# Designing a nanobody against DinB

This site on damage-inducible protein DinB, from Flavobacteriales, poses a problem of mixed chemistry. Its helices and loops set leucines and methionines among glutamines, lysines and arginine, so a binder must cover greasy side chains without leaving polar ones buried and unpaired.

Target sequence: MAPLDKILFAWKKNNSLTLFLHKNIEDDWQKEKLHKKGRTVKQQFLHMVQMRLMWSTKINNKIGVETKLNTSNKKTIVEQLSDSHKRIQETFIALHNQNEKGNFTFDTYTLFTRLIAHEAHHRSQIIAIIKVNDLPINNSVNYGLWTWGHNFN

Starting nanobody: QVQLVETGGGSVQAGDSLTLSCAASERIDGAYTLGWYRQVPGKEREPVAALYIFIDFTNYADSVEGRFTISRDNAKNTMYLRMSSLKPEDTAVYYCAAGYDPDDDDTVTYWGQGTQVTVSS

A model of the two together, with the target as the first chain:
Amino acid sequence: MAPLDKILFAWKKNNSLTLFLHKNIEDDWQKEKLHKKGRTVKQQFLHMVQMRLMWSTKINNKIGVETKLNTSNKKTIVEQLSDSHKRIQETFIALHNQNEKGNFTFDTYTLFTRLIAHEAHHRSQIIAIIKVNDLPINNSVNYGLWTWGHNFN
Amino acid sequence: QVQLVETGGGSVQAGDSLTLSCAASERIDGAYTLGWYRQVPGKEREPVAALYIFIDFTNYADSVEGRFTISRDNAKNTMYLRMSSLKPEDTAVYYCAAGYDPDDDDTVTYWGQGTQVTVSS
Repeated sequence: MAPLDKILFAWKKNNSLTLFLHKNIEDDWQKEKLHKKGRTVKQQFLHMVQMRLMWSTKINNKIGVETKLNTSNKKTIVEQLSDSHKRIQETFIALHNQNEKGNFTFDTYTLFTRLIAHEAHHRSQIIAIIKVNDLPINNSVNYGLWTWGHNFN
Repeated sequence: QVQLVETGGGSVQAGDSLTLSCAASERIDGAYTLGWYRQVPGKEREPVAALYIFIDFTNYADSVEGRFTISRDNAKNTMYLRMSSLKPEDTAVYYCAAGYDPDDDDTVTYWGQGTQVTVSS
């Protein structure tokens, strides 16, 4: 696969992990948090969405590409994750096109790595909230977060 | 290019209130996080308050929680820090910021130049 295709593939897998985690969180668990001042489970998911939107805006502005906001905080978490995922895809495609033209050089791998690490961090914090509150999440979710979609079935 | 300008600093007595303003030269994208930082000479800049517009969440440093309030007026492109029950320990240069993650100031995109707040006992 071309380098861009590898980035887009891995980004899609990362979003699938976050969607998988959300699918295994009961609605009434969304309000739970580690401590009085912390983010709730819902706010942790939405924080990941917010950071995707902010990074997309920052990069698109640097390369002179129009940013079209395609989500809102009134949509469901699943819709916002899907929308913001697509927006980051569009930013990586636009950045790649600028690099190919020789108009702009940017370290796409460092940006990609920051996004992946940031979201793995917040997925782990969501699990910590679940465990601290003794919520009955299926133990197989922990293993599912490591499969990256490698299912034998 | 967005420019941020702080106003409202000054000298007050312990127990007084003061409101800082941060005017932006143009509209800031709603996906940004807005914030206030402060710095005492010879010490690292520290976060004070953050407003995560998109998720409708505010966060405060422990030392100011219950006393300080961050807010904004979209029509005026202005954010505010209302400081009440001021203490001498609140003496610092206060900076407004717009960026991505207030826990990582490397992600701050726009900084103001700062305004001095001095609280006398």

Numbering runs sequentially along each chain, not by an antibody scheme. All structures and outcomes here come from computational prediction and scoring of the interface, not from measurement.

## Trial 1: Positions 52 and 55

In the binder's CDR2 loop, the substitutions are tyrosine 52 to alanine and isoleucine 55 to serine. Tyr52 hydrogen-bonds to target Arg39 and lies against His47 and Gln50, while Ile55 meets Leu46.

The modelled interaction gets stronger, and both are kept. Ala52 only grazes target Gln50, while Ser55 contacts Leu46 and Gln43, with a backbone hydrogen bond to the latter. Smaller residues may let the loop settle better, although binder Thr33 loses its bond to target Gln50.

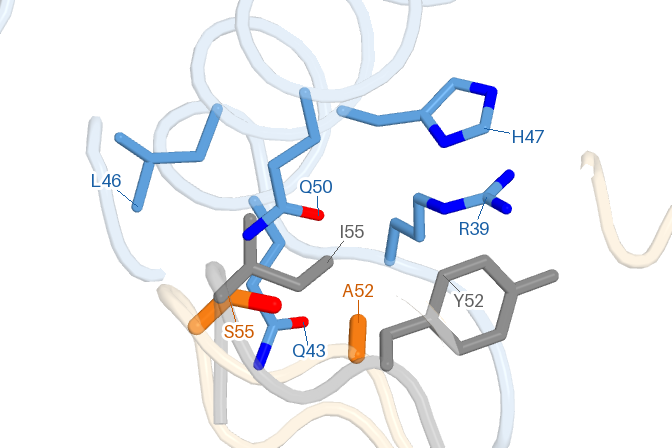
Ala52 and Ser55 near target Arg39, Gln43, Leu46 and Gln50, with old side chains gray, new ones orange and target residues blue. Throughout, dashed lines are the polar contacts of just the one model drawn; a bond that most other predictions lack is treated as absent in the text.

## Trial 2: Positions 54 and 100

This trial changes phenylalanine 54 to lysine and tyrosine 100 to serine. Phe54 rests on target Gln50, Leu53 and Asn73; Tyr100, in CDR3, brushes Met51 and Met54.

The variant is predicted to bind far worse than the best design so far and cannot be placed reliably. Losing either ring may uncover hydrophobic surface.

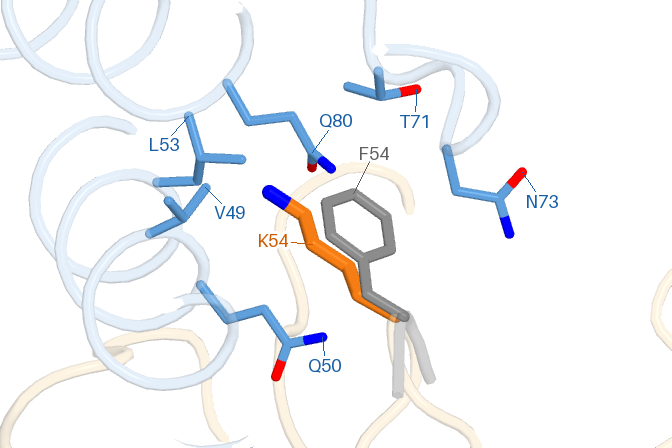
Lys54 overlaid on the earlier pose, near target Gln50, Leu53 and Asn73.

## Trial 3: Positions 33 and 108

Threonine 33 to aspartate in CDR1 accompanies valine 108 to alanine in CDR3. The old residues lightly touch target Met51 and Lys58, respectively.

Predicted binding is much weaker, with no dependable pose. A carboxylate beside methionine may be costly, but the two effects cannot be separated.

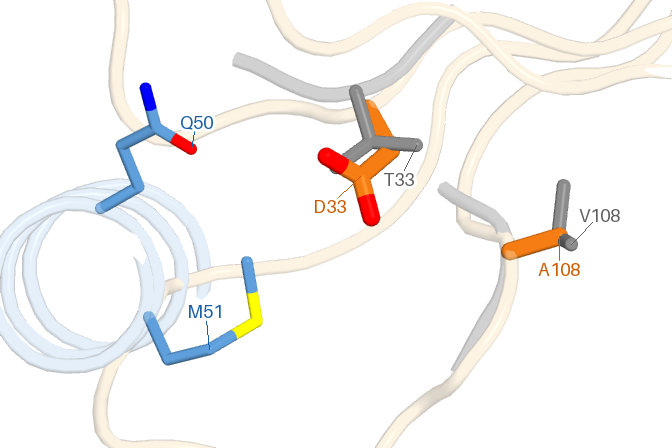
Asp33 and Ala108 overlaid on the earlier pose, with target Gln50 and Met51.

## Trial 4: Positions 104 and 107

CDR3 changes from aspartate 104 to glutamine and threonine 107 to glutamate. Asp104 forms a salt bridge with target Arg114; Thr107 meets Trp55 and makes a backbone hydrogen bond to Lys58.

The modelled interaction weakens. In a different pose, Gln104 skims target Arg39 and Glu107 finds no steady partner, so the lost contacts appear to go uncompensated.

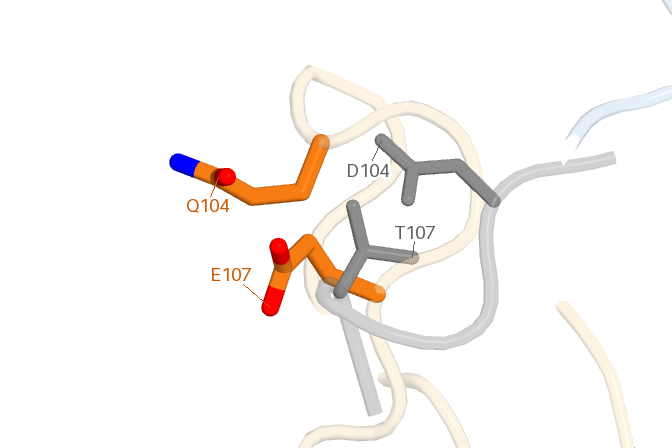
Gln104 and Glu107, with the old binder overlaid on the new pose.

## Trial 5: Position 29

The lone substitution is aspartate 29 to serine in CDR1, where Asp29 just reaches target Thr57.

This design is predicted to bind better, and Ser29 is carried forward. It makes no steady target contact, so the contacts leave the gain unexplained.

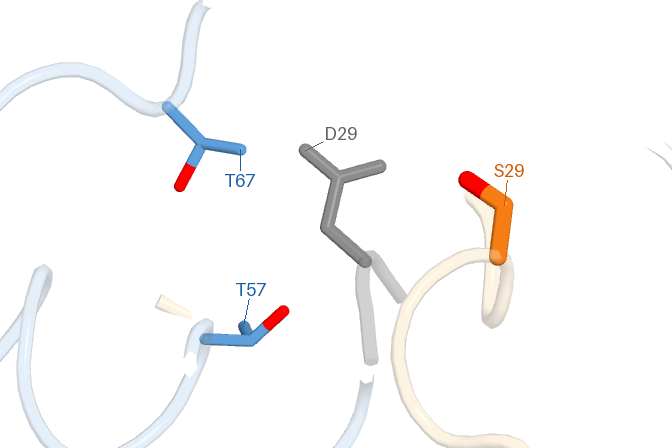
Ser29 with target Thr57 and Thr67.

## Trial 6: Positions 57 and 110

Phenylalanine 57 to tyrosine in CDR2 comes with tyrosine 110 to phenylalanine in CDR3. Phe57 lies against target Gly38, Arg39 and Gln43, and Tyr110 grazes Asn61.

The modelled interaction gets much weaker. Tyr57 hydrogen-bonds to the backbone of target Lys37, but the pose shifts and CDR3 loses its hold on Arg114, Trp55 and Lys58. Those losses probably outweigh the new bond.

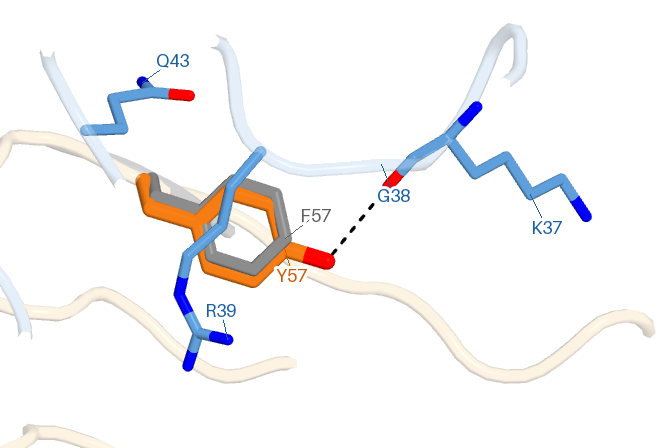
Tyr57 beside target Lys37, Gly38, Arg39 and Gln43.

## Trial 7: Position 57

Phenylalanine 57 to histidine alters only the ring facing target Gly38, Arg39 and Gln43.

Binding is predicted to be far worse, and the placement is uncertain. Together with the tyrosine result, this suggests that the patch prefers a nonpolar ring.

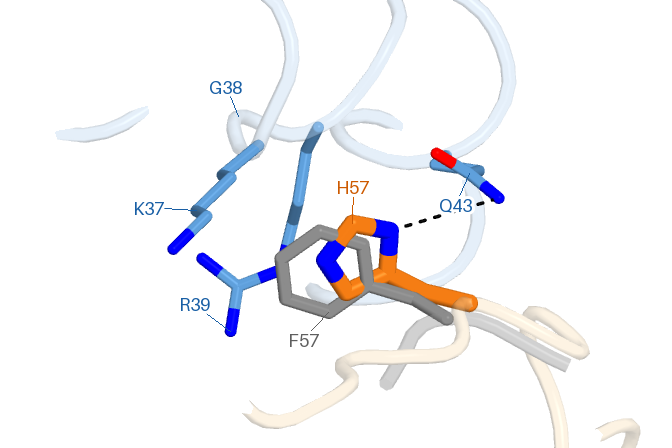
His57 beside target Gly38, Arg39 and Gln43.

## Trial 8: Position 100

Tyrosine 100 to aspartate replaces a ring in light contact with target Met51 and Met54.

The modelled interaction weakens sharply, leaving no trustworthy pose. A short, charged side chain probably suits these methionines less than an aromatic one.

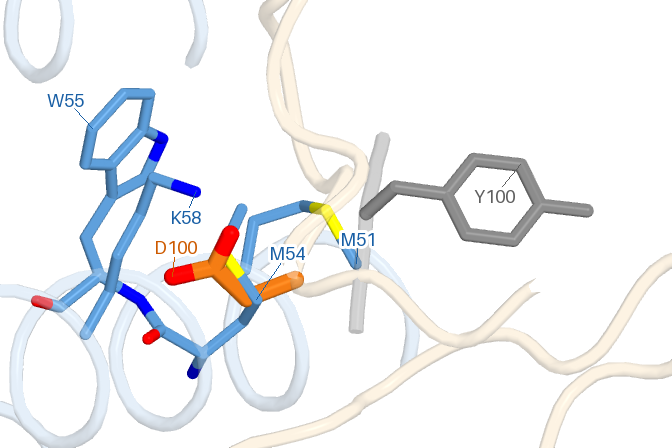
Asp100 overlaid on the earlier pose, near target Met51 and Met54.

## Trial 9: Position 107

Next is threonine 107 to leucine. Thr107 sits against target Trp55, with a backbone hydrogen bond to Lys58.

The variant is predicted to bind much worse, and its contacts are unresolved. Leucine may be too bulky for this arrangement of CDR3.

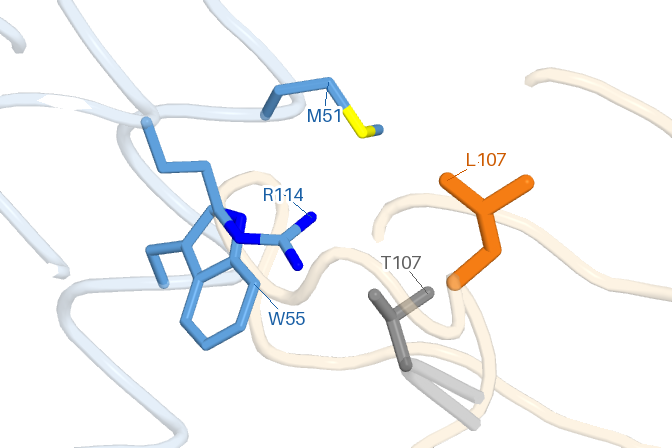
Leu107 overlaid on the earlier pose, near target Met51, Trp55 and Arg114.

## Trial 10: Positions 32 and 101

This trial combines tyrosine 32 to leucine in CDR1 with aspartate 101 to glutamate in CDR3. Tyr32 covers target Gln50, Leu53 and Met54; Asp101 contacts Met51.

Predicted binding falls steeply, and no clear pose emerges. Either the missing ring or the longer acid could disturb the fit.

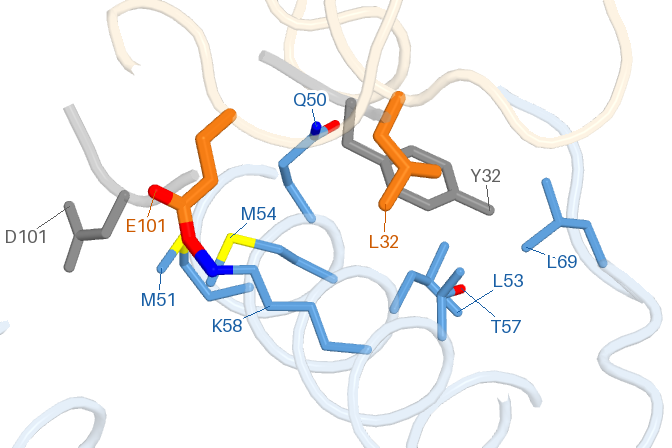
Leu32 and Glu101 with target Gln50, Met51, Leu53 and Met54.

## Trial 11: Positions 54 and 99

The substitutions are phenylalanine 54 to leucine in CDR2 and glycine 99 to leucine in CDR3. Phe54 contacts target Gln50, Leu53 and Thr71 through Asn73, while Gly99 brushes Met54.

The modelled interaction gets stronger, and both are carried forward. In a shifted pose, Leu54 nestles against target Leu46, Val49 and Gln50; Leu99 has no steady partner. Binder Tyr100 settles on target Met54, and binder Asp101 and Asp105 form salt bridges with target Arg39 and Lys58, respectively. These gains seem to outweigh contacts lost by binder Tyr32 and Thr107, though neither leucine can be credited alone.

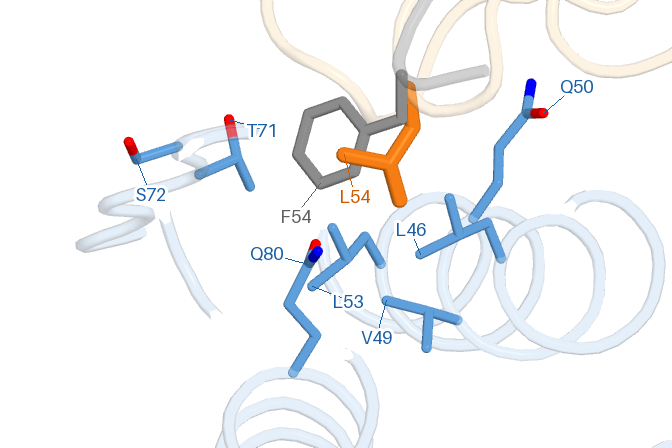
Leu54 with target Leu46, Val49, Gln50 and Leu53.

## Trial 12: Positions 33 and 100

Threonine 33 to alanine is paired with tyrosine 100 to serine. In the best design so far, Thr33 hydrogen-bonds to target Gln50 and Tyr100 rests on Met54.

The pair is predicted to bind far worse. Ala33 loses the bond, Ser100 scarcely reaches target Met54, and the pose shifts, parting binder Asp101 from target Arg39. Either old side chain may help position the loops.

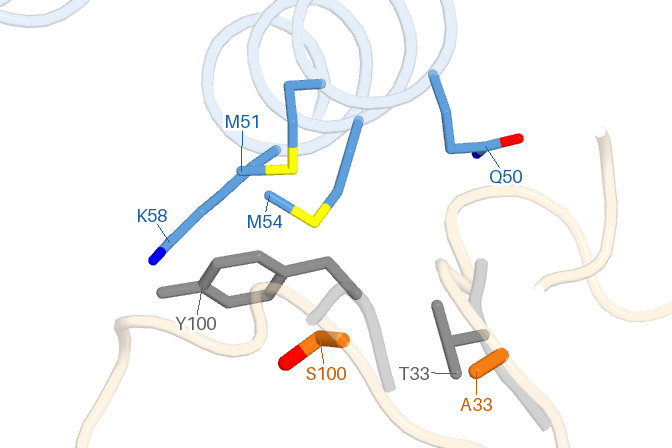
Ala33 and Ser100 with target Gln50, Met51 and Met54.

## Trial 13: Position 101

Aspartate 101 to valine changes a residue that pairs with target Arg39 and contacts Met51.

The modelled interaction becomes far weaker. Val101 meets target Thr57 instead, and although binder Tyr32 gains contacts in the shifted pose, Ala31, Thr33 and Tyr100 lose theirs. The salt bridge likely anchors the wider interface.

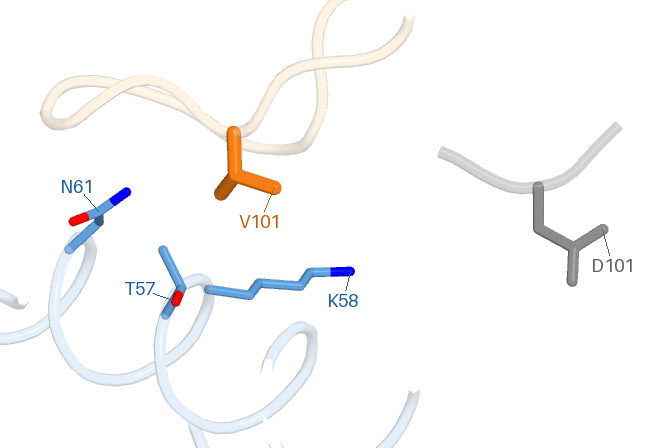
Val101 near target Thr57, Lys58 and Asn61, with the old binder overlaid on the new pose.

## Trial 14: Positions 29 and 32

CDR1 changes from serine 29 to glycine and tyrosine 32 to arginine. Ser29 skims target Leu69 and Thr71, and Tyr32 grazes Gln50.

Binding is predicted to be much worse, with the placement in doubt. Added flexibility or a positive charge near hydrophobic residues could be responsible.

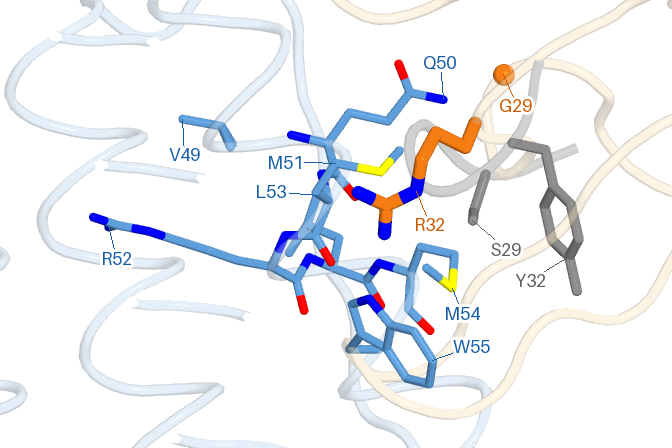
Gly29 and Arg32 overlaid on the earlier pose, with target Val49 through Trp55.

## Trial 15: Positions 33 and 56

Threonine 33 to glutamine accompanies aspartate 56 to serine. Thr33 hydrogen-bonds to target Gln50; Asp56, in CDR2, just reaches Gln43.

The modelled interaction is much weaker and its geometry uncertain. Glutamine may fit less well than the compact threonine, though Ser56 could also contribute.

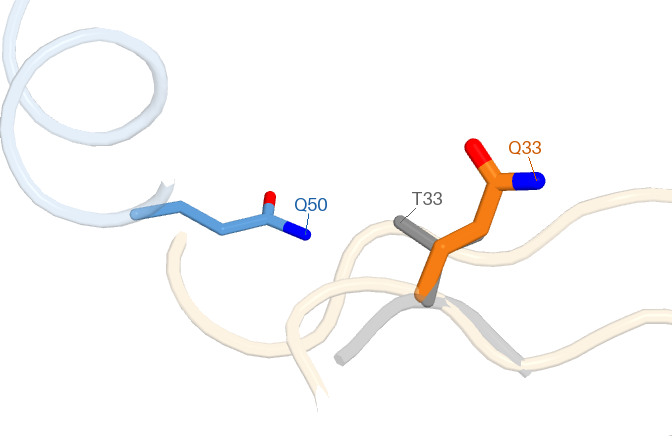
Gln33 overlaid on the earlier pose, beside target Gln50.

## Trial 16: Positions 31 and 100

Alanine 31 to valine in CDR1 comes with tyrosine 100 to glutamine. Ala31 lies against target Leu53, and Tyr100 against Met54.

The variant is predicted to bind far worse and lacks a reliable pose. Valine may crowd the helix, or glutamine may replace the ring poorly.

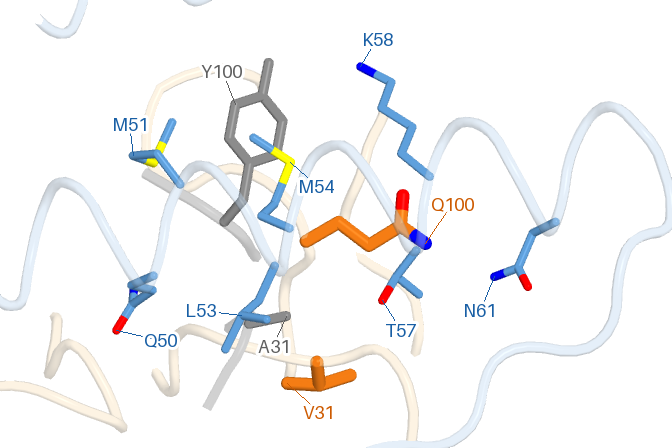
Val31 and Gln100 with target Met51, Leu53 and Met54.

## What this target wants

The best design overall comes from trial 11 and carries Ser29, Ala52, Leu54, Ser55 and Leu99. It is predicted to bind far better than the start, with moderate confidence in its interface.

Final sequence: QVQLVETGGGSVQAGDSLTLSCAASERISGAYTLGWYRQVPGKEREPVAALAILSDFTNYADSVEGRFTISRDNAKNTMYLRMSSLKPEDTAVYYCAALYDPDDDDTVTYWGQGTQVTVSS

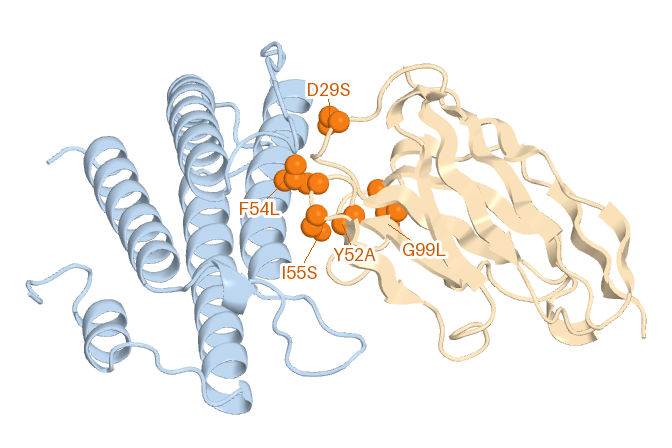
The final complex, with the target pale blue, the binder pale orange and substituted side chains as orange spheres.

The predictions favor nonpolar contacts supported by acidic partners for the target's basic residues. In CDR2, that means Leu54 against target Leu46 and Val49, a nonpolar ring at 57 beside target Gly38 and Arg39, and small residues at 52 and 55, tested only together. CDR1 offers compact Ala31 to target Leu53 and hydrogen-bonding Thr33 to target Gln50, though neither is tested alone. In CDR3, they favor an aromatic residue at 100 over target Met54 and aspartate at 101 for target Arg39. Binder Asp105 and framework Asp62 add salt bridges to target Lys58 and Lys37.

The predictions argue against polar rings at binder position 57, nonaromatic polar residues at 100, removing the charge at 101, and gaining a local contact at the cost of those elsewhere.